Fitting a nanobody to a PemK/MazF family toxin

How does a binder grip a surface where acidic side chains, greasy patches and exposed backbone lie side by side? Covering nonpolar groups is generally favorable, but each polar group buried along with them gives up water and needs a new partner. That is the problem posed by this site on a type II toxin-antitoxin system PemK/MazF family toxin from Betaproteobacteria. The binder is a nanobody of 115 residues. All structures and binding changes described here are computational predictions, not laboratory observations.

Target sequence: MSRTWPTPAVGDIVWCRFPELPDLQPGPKPRPALVIGVETRSDGVNVPVAYGTSQRVDQLLAGEFSITRNFHAQAFLLAGLAEDTKFNLGEVVELPWQDRYFGVPPRPKHGQTPKLGTLHASVYQAAAAAHD

Starting nanobody: QVQLQESGGGLVQAGGSLRLSCAVSGITASSYSMYWYRQAPGKQRELVAIINRSGSAYYADSAKGRFTISRDNTKNTVYLQMDNLKPEDTAVYYCNAFNIRTSYWGQGTQVTVSS

Here is the predicted structure of the unmutated complex.
């Protein structure tokens, strides 16, 4: 049974069973992922998402930016994050917008949808720089 | 003008190998996530492999262990090495370059694997 989710927007942060290298199968542990595109195809909506992690968030590499409670308080809240998180815009997969890959987070703030939150304007420049 | 040109397809016997090339012009391939898709007759297009800007590579189950995606930045070219080919690998293979601003597609190259 495929669940119908509201289509996300670019900049949304979603609860994603992000694949583990090198497999495109759903990953075993859901995590925050940043929506960087929305692609409509004949078989449904597909969403390119960037990898998010709570590990080594103070050690940013090329392509990464962070959202942390202490330095990005408004962005942290609007993103719906439970932990300090960095996103790697150099680590992207395109996934079907389906319950196989996306699920309702444990403490949902946006109803029974995969959405955690969205990017706040205060981090747009950092996100753009990491993307470029 | 941006162009993605696939080549290297053809007819090959089962168990054989092919290397597909995606020659990229008008953009720098290393600034994009590069994808290989395939579409068999009567089937929906499926993602085969991804190589990210970071260099990380992901593979669909159907490709894992047999196919390798790579990129040569000096030639602005992306490759798909396909080993131990099977008749079910018969499809048109498409190269795609993706970033948040845009997406570019090649015209496709036919791969036919005979038993």
């Amino acid at each position: 049974m495929s669940r119908t989710w509201p289509t996300p927007a670019v900049g949304d942060i979603v609860w994603c069973r992000f694949p583990e290298l090198p497999d495109l199968q759903p990953g075993p542990k859901p995590r925050p992922a940043l929506v960087i595109g929305v692609e409509t195809r004949s078989d449904g909506v597909n969403v390119p998402v960037a990898y998010g992690t709570s590990q080594r968030v103070d050690q940013l590499l090329a392509g990464e930016f962070s959202i942390t409670r202490n330095f990005h308080a408004q962005a942290f809240l609007l993103a719906g994050l439970a932990e300090d998180t960095k996103f790697n815009l150099g680590e992207v997969v395109e996934l079907p917008w389906q319950d196989r890959y996306f699920g309702v987070p444990p403490r949902p703030k946006h109803g029974q949808t995969p959405k955690l939150g969205t990017l706040h304007a205060s981090v747009y420049q950092a996100a753009a720089a990491a993307h470029d | 003008q941006v162009q993605l040109q696939e080549s290297g397809g053809g007819l090959v016997q089962a168990g054989g190998s092919l290397r597909l090339s995606c020659a990229v012009s008008g953009i720098t391939a290393s600034s994009y996530s590069m994808y290989w898709y395939r579409q068999a007759p009567g089937k929906q297009r499926e993602l085969v492999a991804i190589i990210n800007r970071s260099g990380s590579a992901y593979y669909a189950d159907s490709a894992k262990g047999r196919f390798t995606i790579s990129r040569d930045n000096t030639k602005n070219t992306v490759y798909l090495q396909m080993d131990n080919l099977k008749p079910e690998d018969t499809a048109v293979y498409y190269c795609n370059a993706f970033n948040i601003r845009t997406s570019y597609w090649g015209q496709g190259t036919q791969v036919t694997v005979s038993s």

Numbering runs sequentially along each chain and follows no antibody convention. At the start, the nanobody's second binding loop, CDR2, lies against target residues Gly90 to Val93 and the target loop around Leu21, while CDR3 reaches the target's Val10, Ile36 and His131. Every swap is in the binder. Each mutant is built from and compared with the current lead, the best design so far.

According to the structural model, N52Q greatly decreases binding to the target. Asn52 in CDR2 nestles against the target's Gly90, Glu91 and Val92 and hydrogen-bonds to the Val92 backbone. Glutamine offers the same amide one carbon farther out, which may be too far for this spot, although the mutant has no reliable bound structure to inspect.

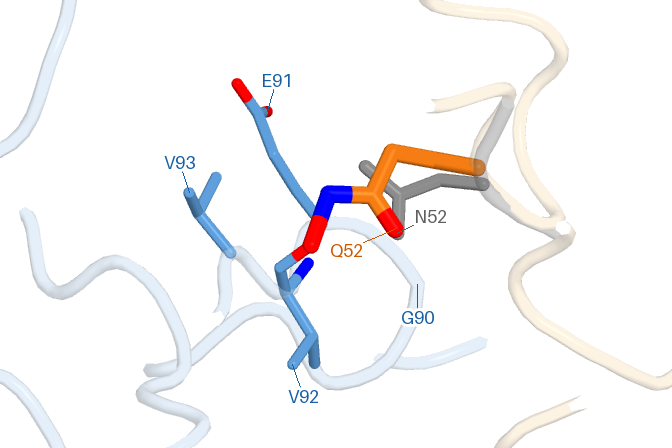
N52Q near target Gly90 to Val93, with the old side chain gray, the new one orange and target residues blue. The close-ups each come from a single predicted structure, whose polar contacts are dashed; the text counts only contacts that most of the models share.

The mutant combining N52Q, A57I and S103R is one to drop, as it is predicted to bind worse. Ala57 in CDR2 only grazes the target's Leu21 and Pro22, and Ser103 in CDR3 has no steady partner. The loss is smaller than with N52Q alone, suggesting that one or both added swaps compensate, but the placement is too uncertain to show how.

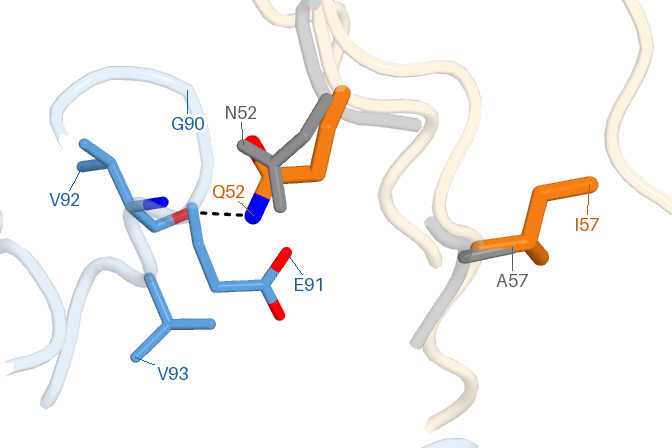
N52Q and A57I, with target Gly90 to Val93.

For the mutant with R53P, S54T and I100S, we'd expect binding to be much weaker than the current lead's. In CDR2, Arg53 hydrogen-bonds to the target backbone at Leu89, Ala130 and His131, and Ser54 bonds to the target's Gly90 and Glu91. Ile100 in CDR3 rests on the target's Val10, Ile36 and His131. Proline lacks arginine's donors and serine lacks isoleucine's bulk, but with no dependable structure and several swaps at once, the blame cannot be divided.

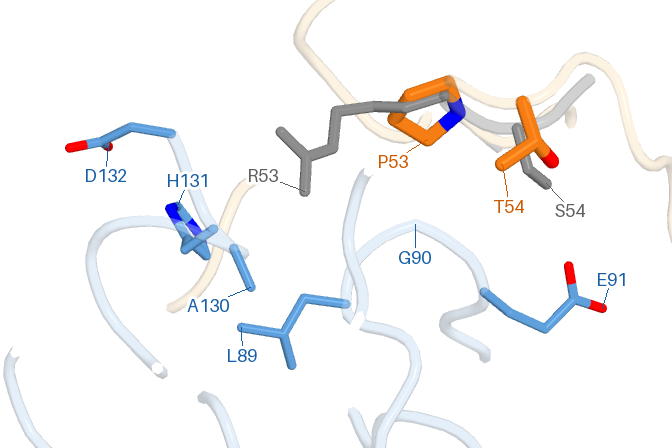
R53P and S54T laid onto the earlier design's pose, with target Leu89 to Glu91 and Ala130 to Asp132.

Within the binder, the F98D swap decreases predicted affinity for the target. Phe98 in CDR3 covers the target's Ile36 and Pro48. The mutant cannot be placed with confidence, but a carboxylate probably suits that nonpolar patch poorly, especially with the target's Glu39 nearby.

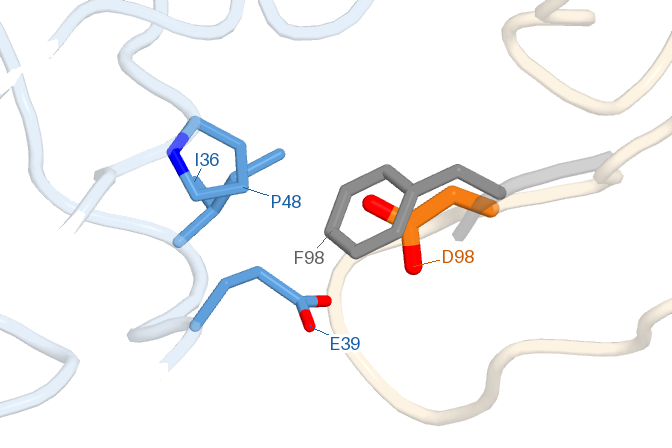
F98D beside target Ile36, Glu39 and Pro48.

In the presence of R53L, modelled binding appears diminished. Leucine's side chain cannot donate the hydrogen bonds that Arg53 makes from CDR2 to the target backbone. Their loss is the likely cause, though the new contacts remain unresolved.

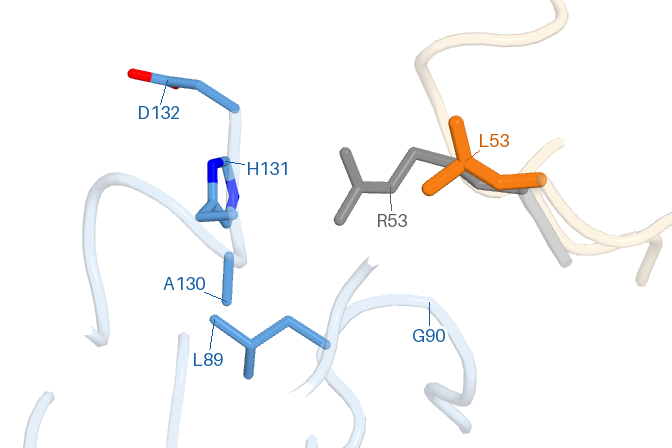
R53L laid onto the earlier design's pose, with target Leu89, Gly90 and Ala130 to Asp132.

The structural model has Y59E sharply decreasing binding. Tyr59 in CDR2 leans on the target's Pro22 and pairs its backbone with those of Pro22 and Leu24. Glutamate could in principle keep the backbone bonds, but it removes the ring and brings negative charge toward the target loop bearing Asp23. Either might matter, and no trustworthy pose emerges to decide.

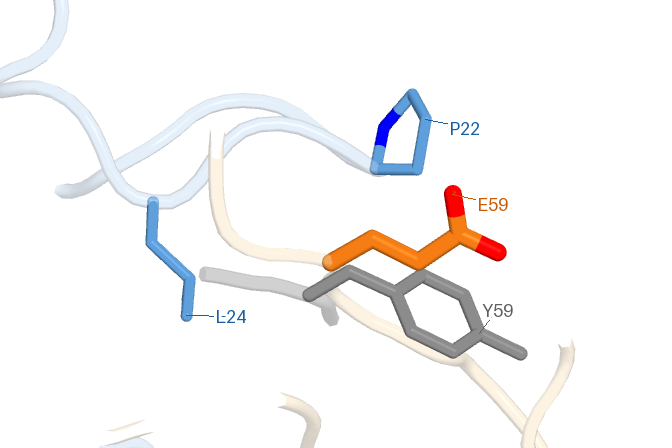
Y59E beside target Pro22 and Leu24.

The mutant carrying Y58A, I100S and R101Y is a drop, with far worse computed binding and no settled placement. Tyr58 in CDR2 spreads across the target's Pro19, Leu21, Leu24, Glu91 and Val93 and hydrogen-bonds to Glu91, a job too large for alanine. In CDR3, the swaps remove Ile100's nonpolar bulk and the charge that pairs Arg101 with the target's Asp132. Any of these losses could contribute.

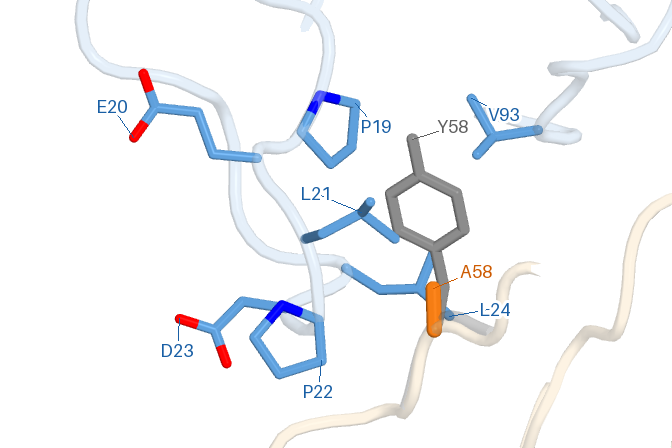
Y58A laid onto the earlier design's pose, with target Pro19 to Leu24 and Val93.

For the S33I mutant, we'd expect binding on par with the current lead's. Ser33 in CDR1 just brushes the target's Val92, and isoleucine makes fuller contact. Meanwhile, binder Ser54 loses its backbone pairing with target Gly90 and its hydrogen bond to Glu91. The gain and losses may cancel, and the starting design remains the current lead.

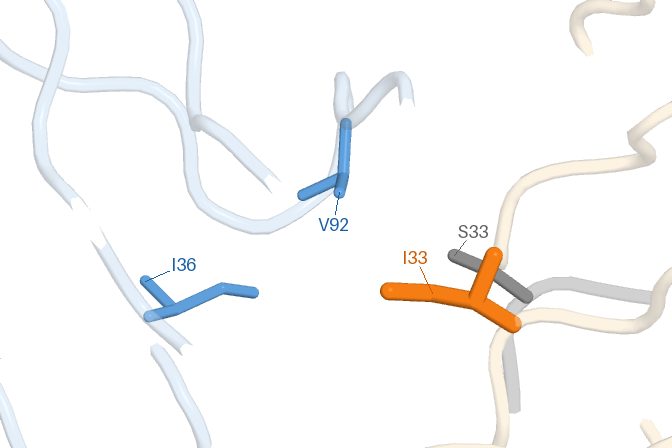
S33I beside target Ile36 and Val92.

Together, the A57I, F98L and N99A swaps increase the binder's predicted affinity. Ile57, like alanine before it, only skims the target's Leu21 and Pro22. In CDR3, Leu98 keeps contact with target Pro48 but lets go of Ile36, and Ala99 gives up asparagine's contact with target His131.

Elsewhere, binder Tyr35 gains a hydrogen bond to the target's Glu94 backbone, and binder Ser54 and Tyr58 settle against target Gly90 and Pro22, respectively. Binder Tyr59 and Ile100 lose their packing against target Pro22 and Val10. The interface seems to reseat itself, and no single swap can take the credit. All three are carried forward in the current lead.

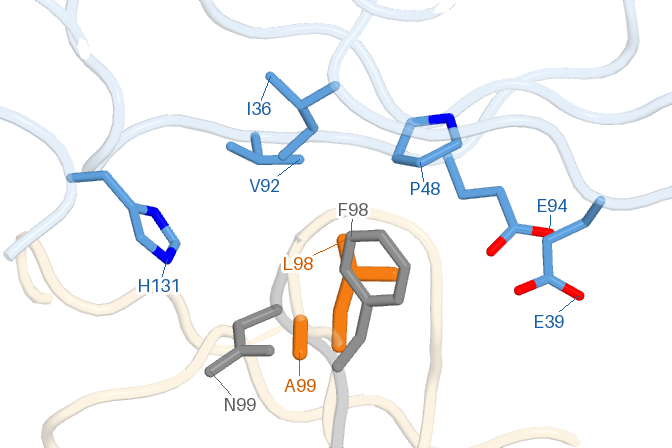
F98L and N99A among target Ile36, Glu39, Pro48, Val92, Glu94 and His131.

With N52Q added to this lead, modelled binding appears greatly diminished. Asn52 still fits against target Gly90 to Val92 and bonds to the Val92 backbone, whereas the glutamine mutant finds no convincing pose. The swaps elsewhere have apparently not made the longer side chain any more welcome.

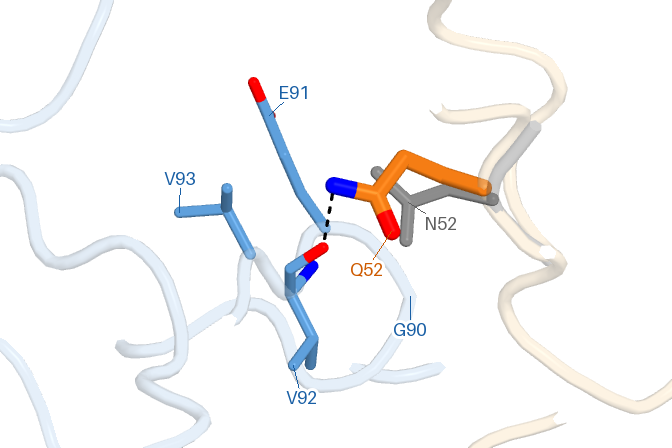
N52Q beside target Gly90, Glu91, Val92 and Val93.

According to the structural model, S103R increases binding to the target. In the current lead, Ser103 of CDR3 hydrogen-bonds to the target's Glu39. Arginine forms salt bridges with both Glu39 and Glu94, and the backbone of binder Arg45 gains a hydrogen bond to target Arg41. A long, positive side chain plausibly suits these neighboring acids, and this mutant becomes the current lead.

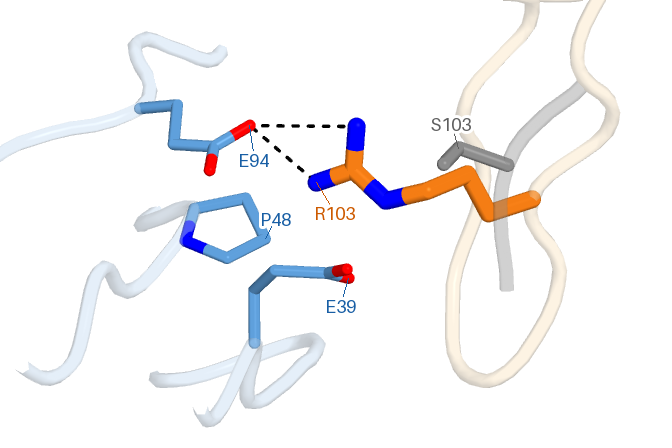
S103R beside target Glu39, Pro48 and Glu94.

The I100T mutant is one to drop, since it is expected to bind worse. Ile100 lies against the target's Ile36 and His131. Threonine keeps the His131 contact and hydrogen-bonds to it, but leaves Ile36. Binder Arg101 also loses its contact with target Val10 and its backbone pairing with Ile36, and binder Tyr35 loses its bond to target Glu94. The new polar contact apparently cannot repay the loosened hold on a greasy patch.

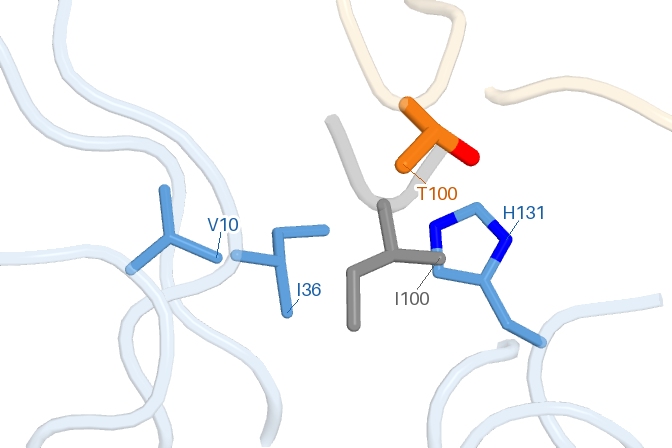
I100T beside target Val10, Ile36 and His131.

For the Y35F mutant, we'd expect binding to be stronger than the current lead's. Tyr35 in CDR1 presses against the target's Glu94 and hydrogen-bonds to its backbone. Phenylalanine, lacking the hydroxyl, makes only glancing contact with target Val92 and Glu94, and binder Ile100 slips off target His131. These contacts do not explain the gain, though shedding a hydroxyl may lower the cost of displacing water. Phe35 joins the current lead.

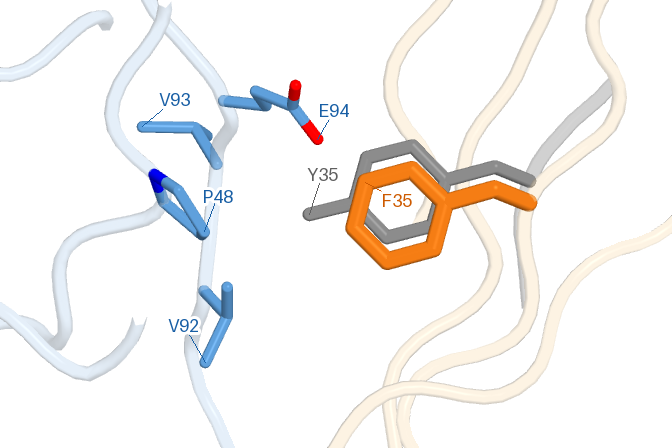
Y35F beside target Pro48 and Val92 to Glu94.

Within the binder, the R53T swap steeply decreases computed affinity. Here Arg53 lies along the target's Gly90 and His131 and bonds to the backbone of Ala130 and His131, at the end of a helix. The mutant's position is uncertain, but the results for threonine and leucine together suggest that this spot needs both reach and hydrogen-bond donors.

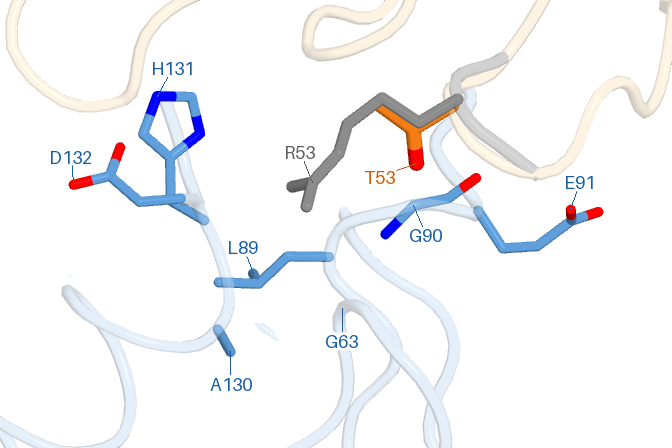
R53T laid onto the earlier design's pose, with target Gly63, Leu89 to Glu91 and Ala130 to Asp132.

In the presence of S33N, N52Q and A99N, predicted binding appears diminished. Asn33 adds a hydrogen bond to the target's Leu89 backbone and meets Gly90 and Val92. Asn99 touches target His131, as Ala99 does in the current lead. Gln52 keeps the bond to target Val92 but leaves Gly90, while binder Ser54 loses its hydrogen bonds to Gly90 and binder Arg53 its packing against His131. Disturbing CDR2 may outweigh the new contacts, although the swaps are not separated here.

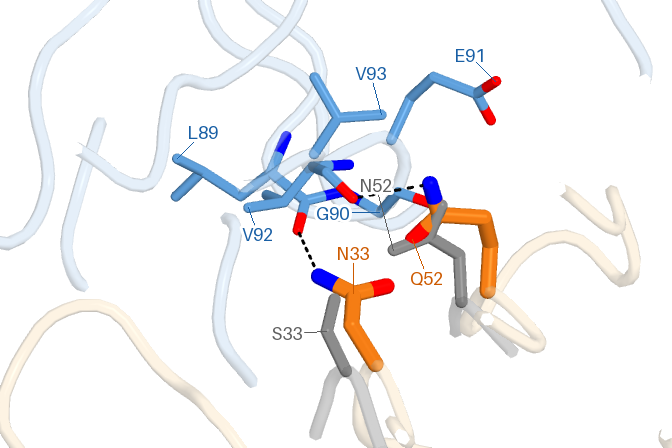
N52Q and S33N beside target Leu89 to Val93.

In the structural model, combining S33G, F35Y and I100F greatly decreases binding. Gly33 loses serine's light touch on target Val92, and Tyr35 restores a hydroxyl without regaining its bond to target Glu94. Phe100 keeps isoleucine's contacts with the target's Val10 and Ile36 and extends to Leu89, Ala127 and Ala128. Wider contact need not mean a better fit. Undoing Y35F probably costs something, and the bulky ring or flexible glycine may add to it.

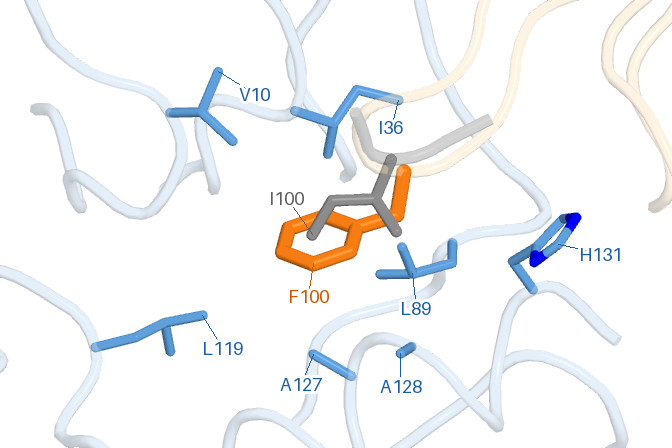
I100F among target Val10, Ile36, Leu89, Leu119, Ala127, Ala128 and His131.

The N52S mutant is a drop, predicted to bind far worse. Serine preserves the hydrogen bond to the target's Val92 backbone but loses asparagine's close fit against Gly90, Glu91 and Val92. Among other shifts, binder Gln44 loses its bond to target Ser42, and binder Leu98 loses the contact with Ile36 that it has in the current lead. Since shorter serine and longer glutamine both fare poorly, size and shape seem to matter here along with the bond.

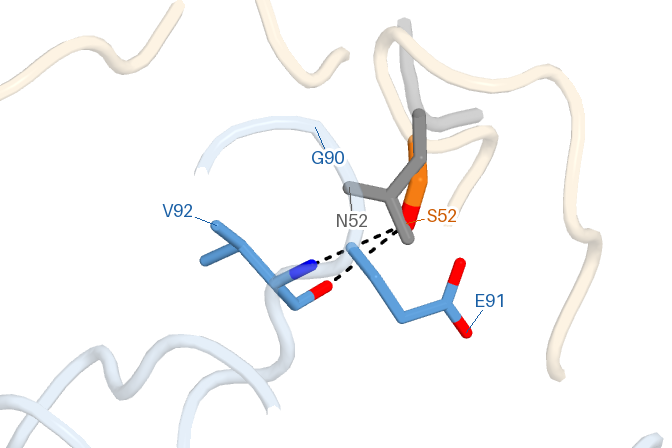
N52S beside target Gly90, Glu91 and Val92.

The best design overall carries Y35F, A57I, F98L, N99A and S103R. It is predicted to bind far better than the starting nanobody, and its interface is modelled with confidence.

Final nanobody: QVQLQESGGGLVQAGGSLRLSCAVSGITASSYSMFWYRQAPGKQRELVAIINRSGSIYYADSAKGRFTISRDNTKNTVYLQMDNLKPEDTAVYYCNALAIRTRYWGQGTQVTVSS

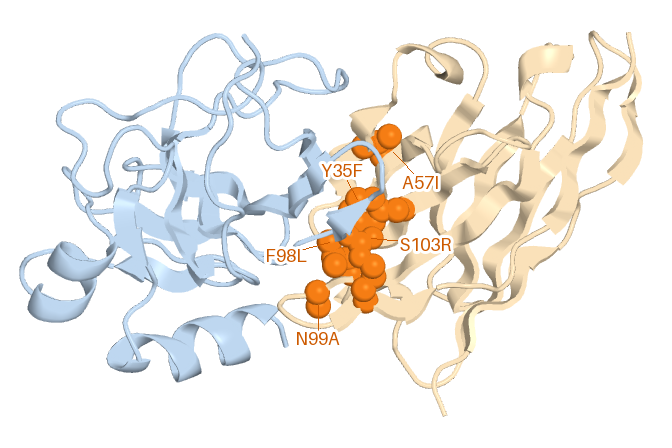
The whole final complex, with the target pale blue, the binder pale orange and the side chains that differ from the start as orange spheres.

Against this target, the predictions favor a CDR2 that matches exposed backbone closely: asparagine at binder position 52 for target Gly90 to Val92, and arginine at 53 to reach Ala130 and His131. Binder Ser54, Ser56 and Tyr58 supply hydrogen bonds to target Glu91, while Tyr58 and Tyr59 hold the target loop around Pro22. Of these four binder residues, only Tyr59 is tested alone.

In CDR3, the predictions favor nonpolar side chains at 98 and 100 over the target's Val10, Ile36 and Pro48, and arginine at 103 for its Glu39 and Glu94. In CDR1, phenylalanine is preferred to tyrosine at 35. Ile57, Leu98 and Ala99 are supported only as a set. The predictions argue against resizing Asn52, trading Arg53 for a shorter side chain, placing acids at 59 or 98, and giving up nonpolar packing at 100 for a hydrogen bond.